# Side-chain swaps in a nanobody against a PspA-associated domain

The starting design was a 125-residue nanobody modelled against a PspA-associated domain-containing protein from Actinomycetota, with its CDR3 loop lying along a target strand. All structures and binding effects described here were computed, not measured.

Target sequence: MIIRILGEGQYRVDESAVADLNTIDAKIEQAVEGGDQEALTAQLTALHNEIIAAGKPVADDELEDSDLILPSADATLDEVRELLEESQEGLLPG

Starting nanobody: QVQLVESGGGSVQAGGSLRLSCAASGSTFSIFAMGWFRQAPGKEREGVAALLTDSGRTYYADSVKGRFTVSLDNAKNTVYLQMNSLKPEDTALYYCAALTALGSYSGPFGNYNYWGQGTQVTVSA

Backbone model:
């Protein structure tokens, strides 16, 4: 699976590693529901760090498709709420 | 949600120039790519130019390379298409499109999830 993080880059991540991220995705939804910007920023940062740690960067000179595009860690509560309203599965598939 | 409004279309003689604008509003923070597409009567919609917001990379259809330039004004959330040396075959309805977070990227002229209503460009011989 190839994940692009806005303002960061692309990472190739195994499907099993993506499944392990569902706990963070649930915490992101909880932060949005609770109106907790500090918790949201912390969980988006944790999500990005886990993707970077578990993934392999895709080289800048490659024209790679992305299976999923994720928002930056500085996204606001309202911005993430809007994305979640458009999605049926949270930020991550599954 | 992203709203896109095109402007700047009109009629011009061959060899002339036009500048199209596309103002983006709403969840503009999530935009990864902005694209210009066009559709002539009886033809399929085709990609014309695209810009990736994170890298500033631009892409052009072969038929417009060297004549068209796409650019972005971040302060106004507006993407432009500068169209020079216009030809009658450039006559079409021009659409602005955006690809946002939680979407997938399949190349600069792949599927985009937000679209404007289009602006007409007519180039007479």
């Amino acid at each position: 699976m190839i994940i692009r993080i806005l303002g960061e880059g692309q990472y190739r991540v195994d499907e099993s590693a993506v499944a392990d991220l569902n706990t963070i995705d649930a915490k992101i939804e909880q932060a949005v529901e609770g109106g907790d910007q500090e918790a949201l920023t912390a969980q988006l940062t944790a999500l990005h760090n886990e993707i970077i740690a578990a993934g392999k960067p895709v080289a800048d000179d490659e024209l790679e498709d992305s299976d999923l595009i994720l928002p930056s860690a500085d996204a606001t509560l309202d911005e993430v709420r809007e994305l979640l309203e458009e999605s049926q599965e949270g930020l991550l598939p599954g | 949600q992203v709203q896109l409004v095109e402007s700047g279309g009109g009629s011009v003689q061959a060899g002339g120039s036009l500048r199209l604008s596309c103002a983006a509003s709403g969840s503009t923070f999530s935009i990864f790519a902005m694209g210009w597409f066009r559709q002539a009567p009886g033809k399929e919609r085709e990609g014309v130019a695209a810009l990736l917001t994170d890298s500033g990379r631009t892409y052009y259809a072969d038929s417009v390379k060297g004549r068209f330039t796409v650019s972005l004004d971040n302060a106004k959330n507006t993407v432009y298409l500068q169209m020079n040396s216009l030809k009658p075959e450039d006559t079409a309805l021009y659409y602005c499109a955006a690809l946002t977070a939680l979407g997938s990227y399949s190349g600069p002229f792949g599927n985009y999830n937000y679209w404007g209503q289009g602006t007409q460009v007519t180039v007479s011989a």

Residues are numbered sequentially along each chain, not by an antibody scheme. The binder's Leu102 and Gly103 formed backbone hydrogen bonds with target Ile69, as Tyr105 did with target Ser66. Its Phe32, Leu99 and Ala101 also touched Ile69, and its Asp54 made a salt bridge with target Arg4. Binder Ser27, Phe29 and Tyr114 met the target helix at Glu79, Glu82 and Leu83, and the adjoining Glu86.

## Leu102Tyr

With the starting design as the baseline, Leu102Tyr lowered predicted affinity. In CDR3, Leu102 had rested against target Leu83 and Leu91. The mutant could not be placed reliably, so its contacts were unknown, but a hydroxyl may be costly to bury among leucines. Leu102 stayed.

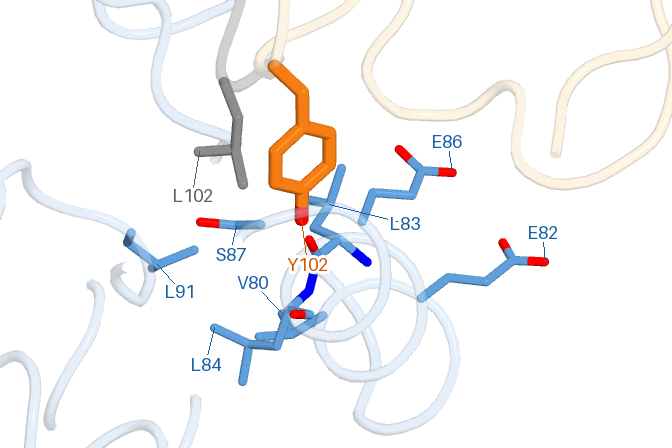
Leu102Tyr laid onto the earlier pose near target Leu83, Leu84 and Leu91, with the old side chain gray, the new one orange and target residues blue. Only one of the repeated predictions is pictured each time, with dashes for its possible hydrogen bonds; the text goes by what most predictions agree on, which may be fewer bonds.

## Phe29Arg

The model suggested that Phe29Arg enhanced recognition of the target. In CDR1, Phe29 had lain against target Glu79 and Leu83. Arginine still touched Glu79, formed salt bridges with it and Asp74, and hydrogen-bonded to the Asp74 backbone. A long, positive side chain probably suited this acidic patch better than a neutral ring. This mutant became the running best.

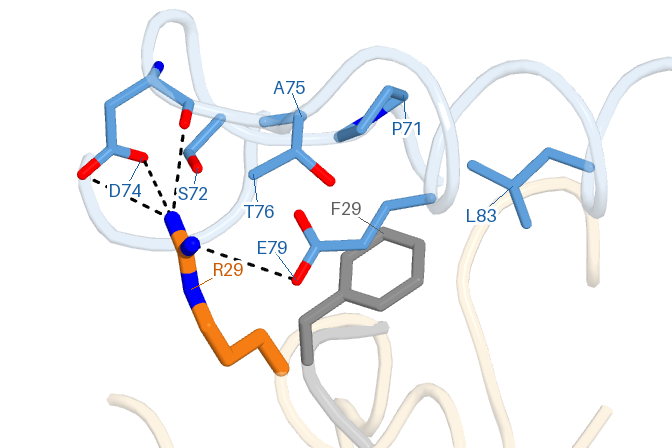
Phe29Arg with target Asp74, Glu79 and Leu83.

## Leu102Phe

The binder was altered by Leu102Phe, and its predicted grip stayed about as it was. The ring kept the leucine's contacts and also reached target Leu70, Pro71, Val80 and Leu84. However, binder Ala101 lost target Leu83 and Arg29 no longer lay against target Glu79, which may have offset the gain. The swap was not retained.

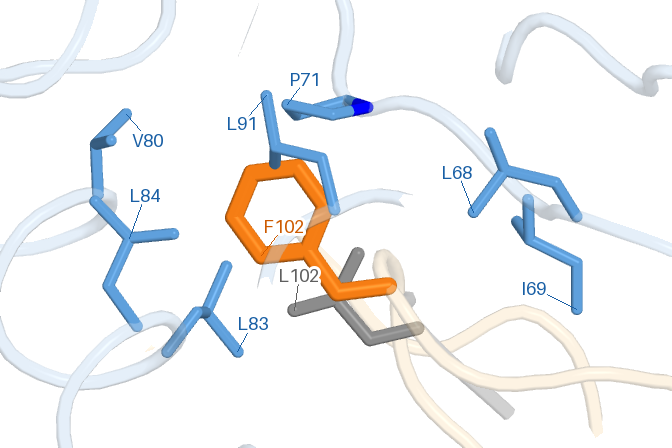
Leu102Phe with target Pro71, Val80, Leu83 and Leu84.

## Ser27Pro, Ser106Tyr and Tyr114Gly

Once Ser27Pro, Ser106Tyr and Tyr114Gly were made, the binder was predicted to grip the target far more tightly than the running best. In CDR1, Pro27 traded a hydrogen bond to target Glu82 for close contact with Glu79 and Glu82. In CDR3, Ser106 had only grazed target Asp65, whereas tyrosine lay against Asp65 and Asp67 and hydrogen-bonded to the latter. Gly114 gave up a hydrogen bond to target Glu86. Elsewhere, binder Arg57 gained a salt bridge with target Glu64. The gain could not be assigned to any one swap, and all three were carried forward.

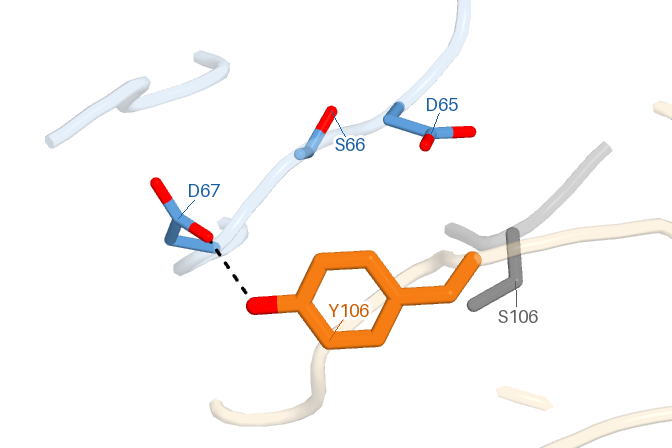
Ser106Tyr with target Asp65, Ser66 and Asp67.

## Phe32Ile

The binding prediction for Phe32Ile was a large loss. The CDR1 ring had covered target Arg4, Leu6 and Ile69, and the mutant had no dependable binding mode. Isoleucine is also hydrophobic, but its shorter, branched shape probably could not span that surface. Phe32 stayed.

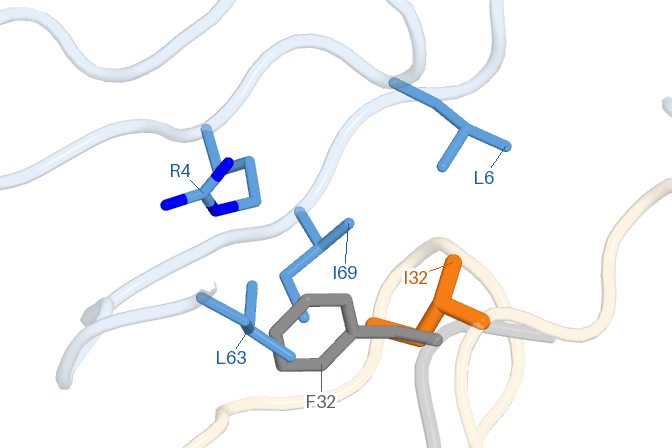
Phe32Ile with target Arg4, Leu6 and Ile69.

## Ala101Gly

Relative to the running best, Ala101Gly sharply lowered predicted affinity. This CDR3 alanine had nestled among target Ile69, Leu70, Pro71 and Leu83, and the mutant's position was uncertain. Removing the methyl group may have left a cavity and loosened the loop beside its backbone hydrogen bonds. Ala101 stayed.

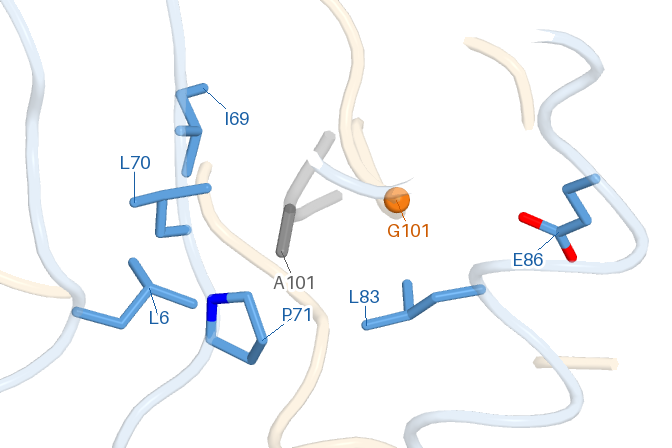
Ala101Gly with target Ile69, Leu70, Pro71 and Leu83.

## Tyr106Thr

The model suggested that Tyr106Thr hindered recognition. Threonine lost the tyrosine's hold on target Asp67 and only brushed Asp65. Binder Ser104 also lost its hydrogen bond to the Asp67 backbone. A short side chain branched next to the backbone may have fitted this part of CDR3 poorly. The swap was dropped.

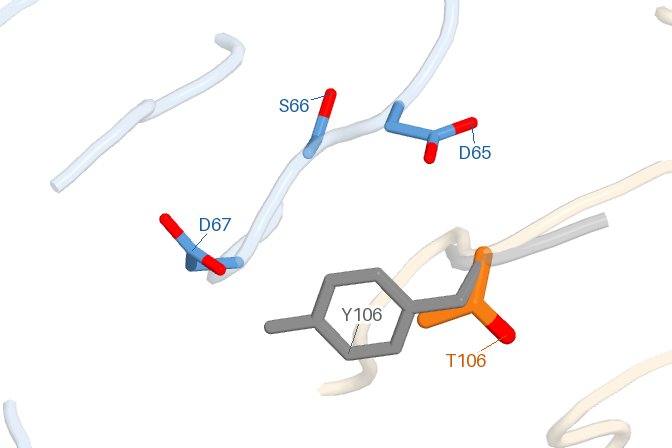
Tyr106Thr with target Asp65, Ser66 and Asp67.

## Leu99Tyr

The binder was altered by Leu99Tyr, and its predicted grip was greatly loosened. Leu99, in CDR3, had leaned on target Ile69. No trustworthy complex emerged for the mutant, perhaps because a larger, rigid ring crowded the binder residues gathered around Ile69. Leu99 stayed.

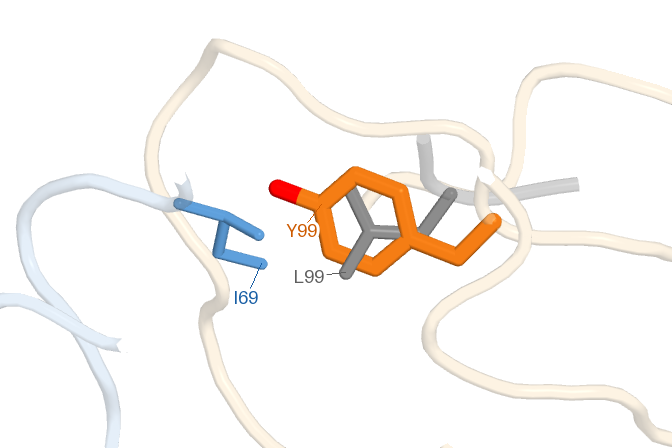
Leu99Tyr with target Ile69.

## Leu102Phe with Pro27, Tyr106 and Gly114 present

Once Leu102Phe was made in this background, the binder was expected to grip more tightly than the running best. Leucine had touched target Leu83, Leu84 and Leu91. Phenylalanine gave up Leu91 but added Leu70, Pro71 and Val80, keeping the backbone bond to Ile69. Binder Thr100 also gained contact with target Leu83.

Unlike the earlier neutral attempt, this one cost Ala101 no contact, so the ring's fuller fit in the hydrophobic pocket seemed to depend on its surroundings. This mutant became the running best.

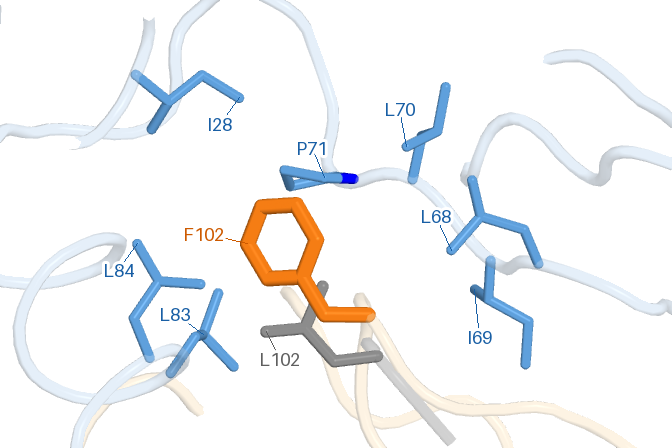
Leu102Phe with target Leu70, Pro71, Leu83 and Leu84.

## Ser30Asn

The binding prediction for Ser30Asn was a loss. In CDR1, asparagine kept the serine's contact with target Leu83 and added Pro71, while binder Ala101 lost target Leu70 and the binder's N-terminal contacts shifted. The contacts did not clearly explain the result, although a polar amide may have suited these nonpolar neighbours poorly. Ser30 stayed.

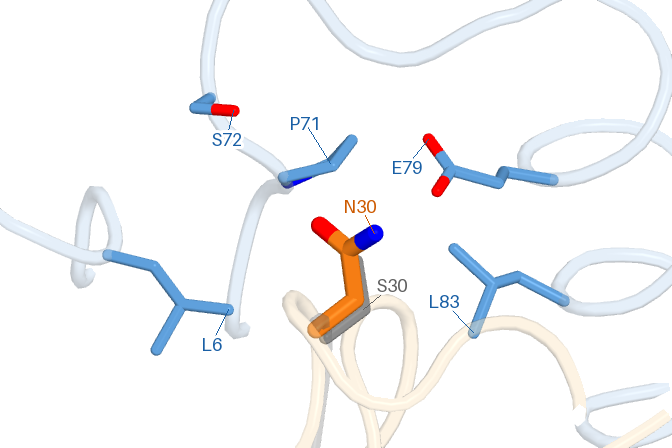
Ser30Asn with target Pro71, Glu79 and Leu83.

## Pro27Leu, Tyr59Ala and Tyr106His

Against the running best, Pro27Leu, Tyr59Ala and Tyr106His together lowered predicted affinity greatly. Leu27 touched the same helix residues as proline. In CDR2, Ala59 lost the tyrosine's hydrogen bond to target Glu64, and Arg57 lost its salt bridge there. His106 merely skimmed target Asp65 and Ser66, without bonding to Asp67. Weaker contact with this acidic loop was a plausible cause, but no swap was isolated and none was kept.

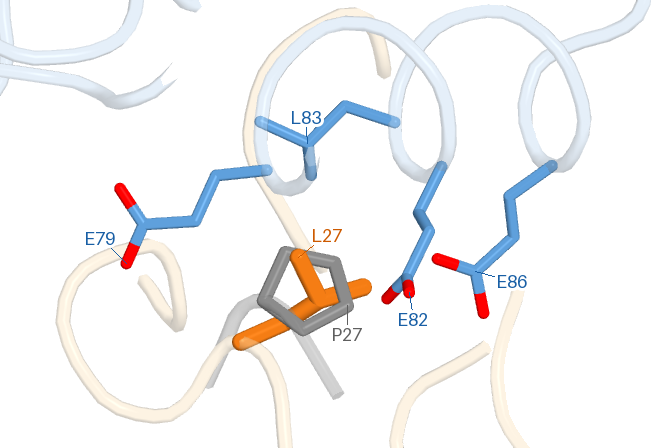
Pro27Leu with target Glu79, Glu82 and Leu83.

## Ser30Thr, Phe102Val and Tyr105His

The model suggested that Ser30Thr, Phe102Val and Tyr105His together strongly hindered recognition. Thr30 added contact with target Glu79. Val102 reached only Leu83 and Leu91 in the target pocket, and His105 lost the tyrosine's contact and hydrogen bond with target Glu64. The backbone bonds at both positions survived, but binder Asp54 lost its salt bridge to target Arg4. An underfilled pocket may have contributed, though the effects could not be separated. All three were discarded.

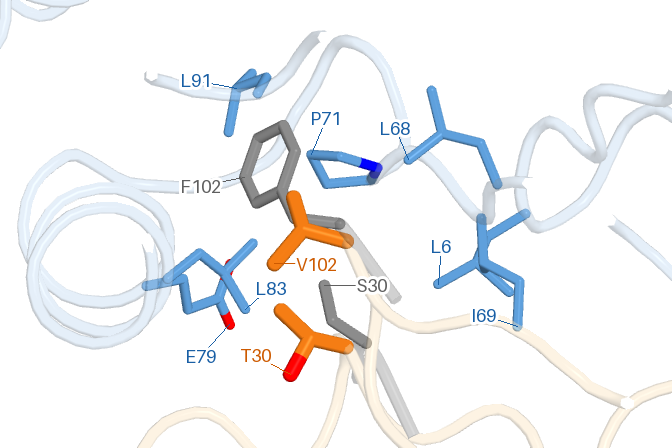
Phe102Val and Ser30Thr with target Ile69, Pro71, Glu79, Leu83 and Leu91.

## Tyr59Leu, Leu99Phe and Ser104Asn

The binder was altered by Tyr59Leu, Leu99Phe and Ser104Asn, and its predicted grip became far looser. The original residues had met target Glu64, Ile69 and Asp67, respectively, and the mutant could not be positioned with any certainty. A ring at binder position 99 again accompanied a large loss, consistent with crowding, but the other swaps could also have been responsible. None was retained.

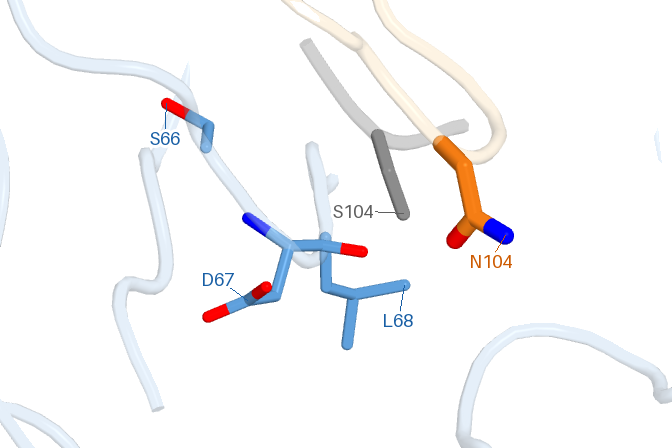
Ser104Asn with target Ser66, Asp67 and Leu68.

## Tyr106Lys

Once Tyr106Lys was made, the binder was predicted to grip about as tightly as the running best. Lysine replaced the ring's contacts with a salt bridge to target Asp67. Binder Arg57 and Tyr59 lost their bonds to target Glu64, so the new charge pairing may only have balanced the losses. Tyr106 stayed.

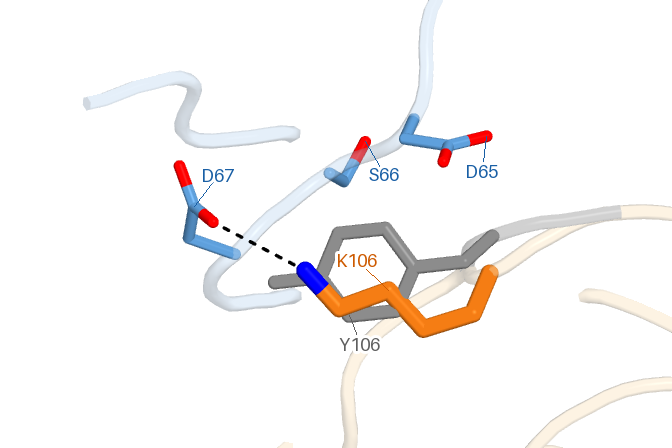
Tyr106Lys with target Asp65, Ser66 and Asp67.

## Tyr105Gln

The binding prediction for Tyr105Gln was essentially no change. Glutamine kept the CDR3 backbone bond to target Ser66 but left Glu64 for Leu63. Binder Arg57 and Tyr59 also let go of Glu64, while Tyr59 and Pro108 settled against Leu63. The target loop apparently allowed alternative contacts of similar value. The swap was not adopted.

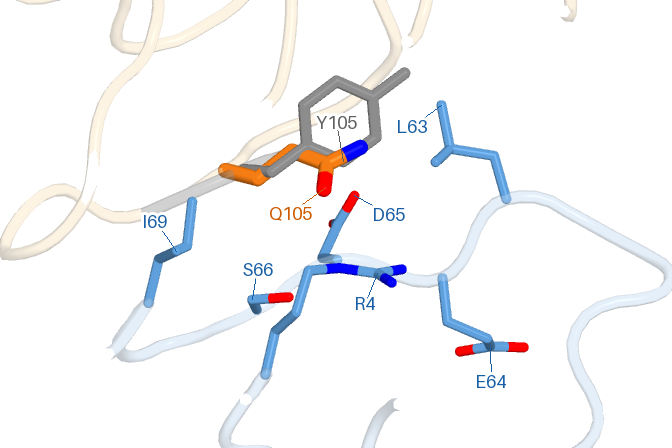
Tyr105Gln with target Leu63, Glu64 and Ser66.

## Tyr106Leu

With the running best as the baseline, Tyr106Leu left predicted affinity about level. Leucine lost the hydrogen bond to target Asp67 and hardly met Asp65, so that bond appeared dispensable. Its direct contacts did not explain why it was tolerated when threonine was not, although only threonine had disrupted other binder contacts. Tyr106 stayed.

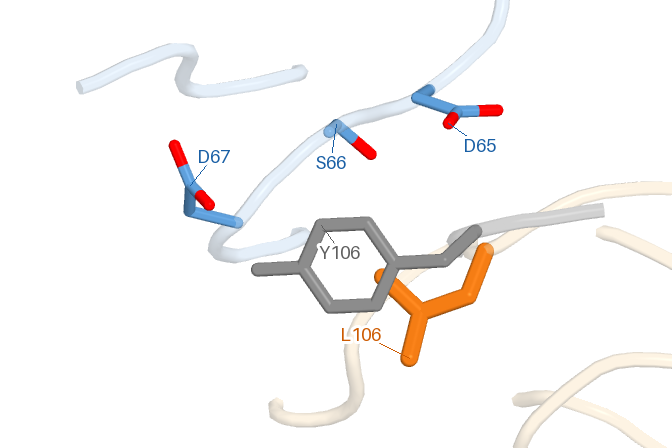
Tyr106Leu with target Asp65, Ser66 and Asp67.

## Pro27Ser, Arg57Thr and Phe102Gly

The model suggested that Pro27Ser, Arg57Thr and Phe102Gly together severely hindered recognition. Ser27 exchanged proline's broad helix contact for a hydrogen bond to target Glu82, and Thr57 lost the salt bridge to target Glu64. Gly102 kept only the backbone bond to target Ile69. The emptied pocket probably mattered, but its share was unknown. None of the swaps was kept.

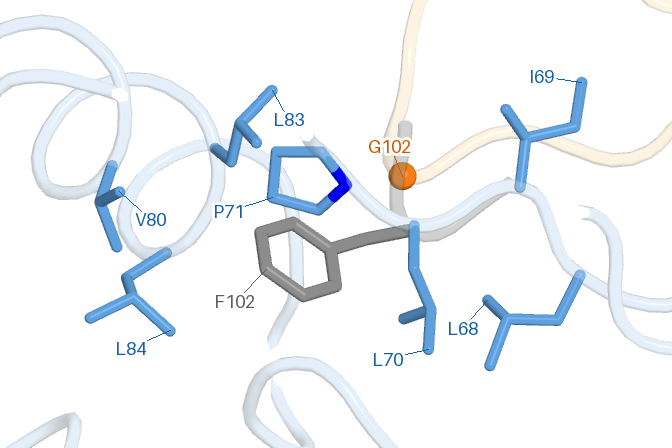
Phe102Gly with target Leu70, Pro71, Val80, Leu83 and Leu84.

## The final design and the target's preferences

The best design overall carried Ser27Pro, Phe29Arg, Leu102Phe, Ser106Tyr and Tyr114Gly. It was predicted to bind far better than the starting design, with a confidently modelled interface.

Final nanobody: QVQLVESGGGSVQAGGSLRLSCAASGPTRSIFAMGWFRQAPGKEREGVAALLTDSGRTYYADSVKGRFTVSLDNAKNTVYLQMNSLKPEDTALYYCAALTAFGSYYGPFGNYNGWGQGTQVTVSA

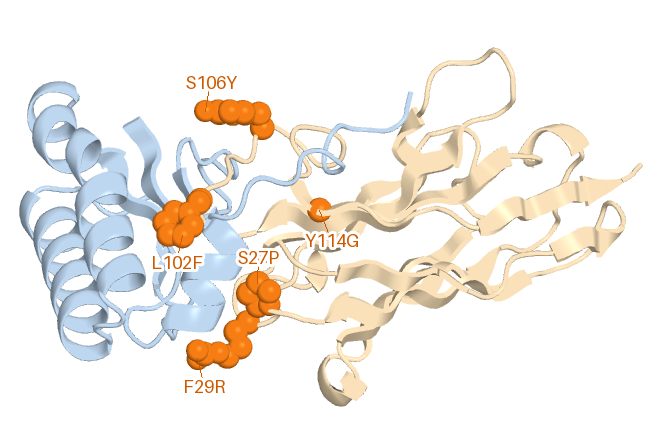
The whole final complex, with the target pale blue, the binder pale orange and side chains that differ from the start as orange spheres.

The predictions favored a CDR3 backbone paired with target Ser66 and Ile69, surrounded by closely fitted nonpolar side chains: an aromatic ring at binder position 32, leucine at 99 and alanine at 101. At 102, they favored phenylalanine in the pocket formed by target Leu70, Pro71, Val80, Leu83 and Leu84, though only in the later background.

Around this core, they favored arginine at binder position 29, facing target Asp74 and Glu79, and serine over asparagine at 30. Pro27, Tyr106 and Gly114 were favored as a set. Binder positions facing the target's Glu64–Asp67 loop were more forgiving, accepting glutamine at 105 and lysine or leucine at 106, though not threonine at 106. The predictions argued against shrinking binder residues 32 or 101, putting tyrosine at 99 or 102, and combinations that placed a small side chain at 102.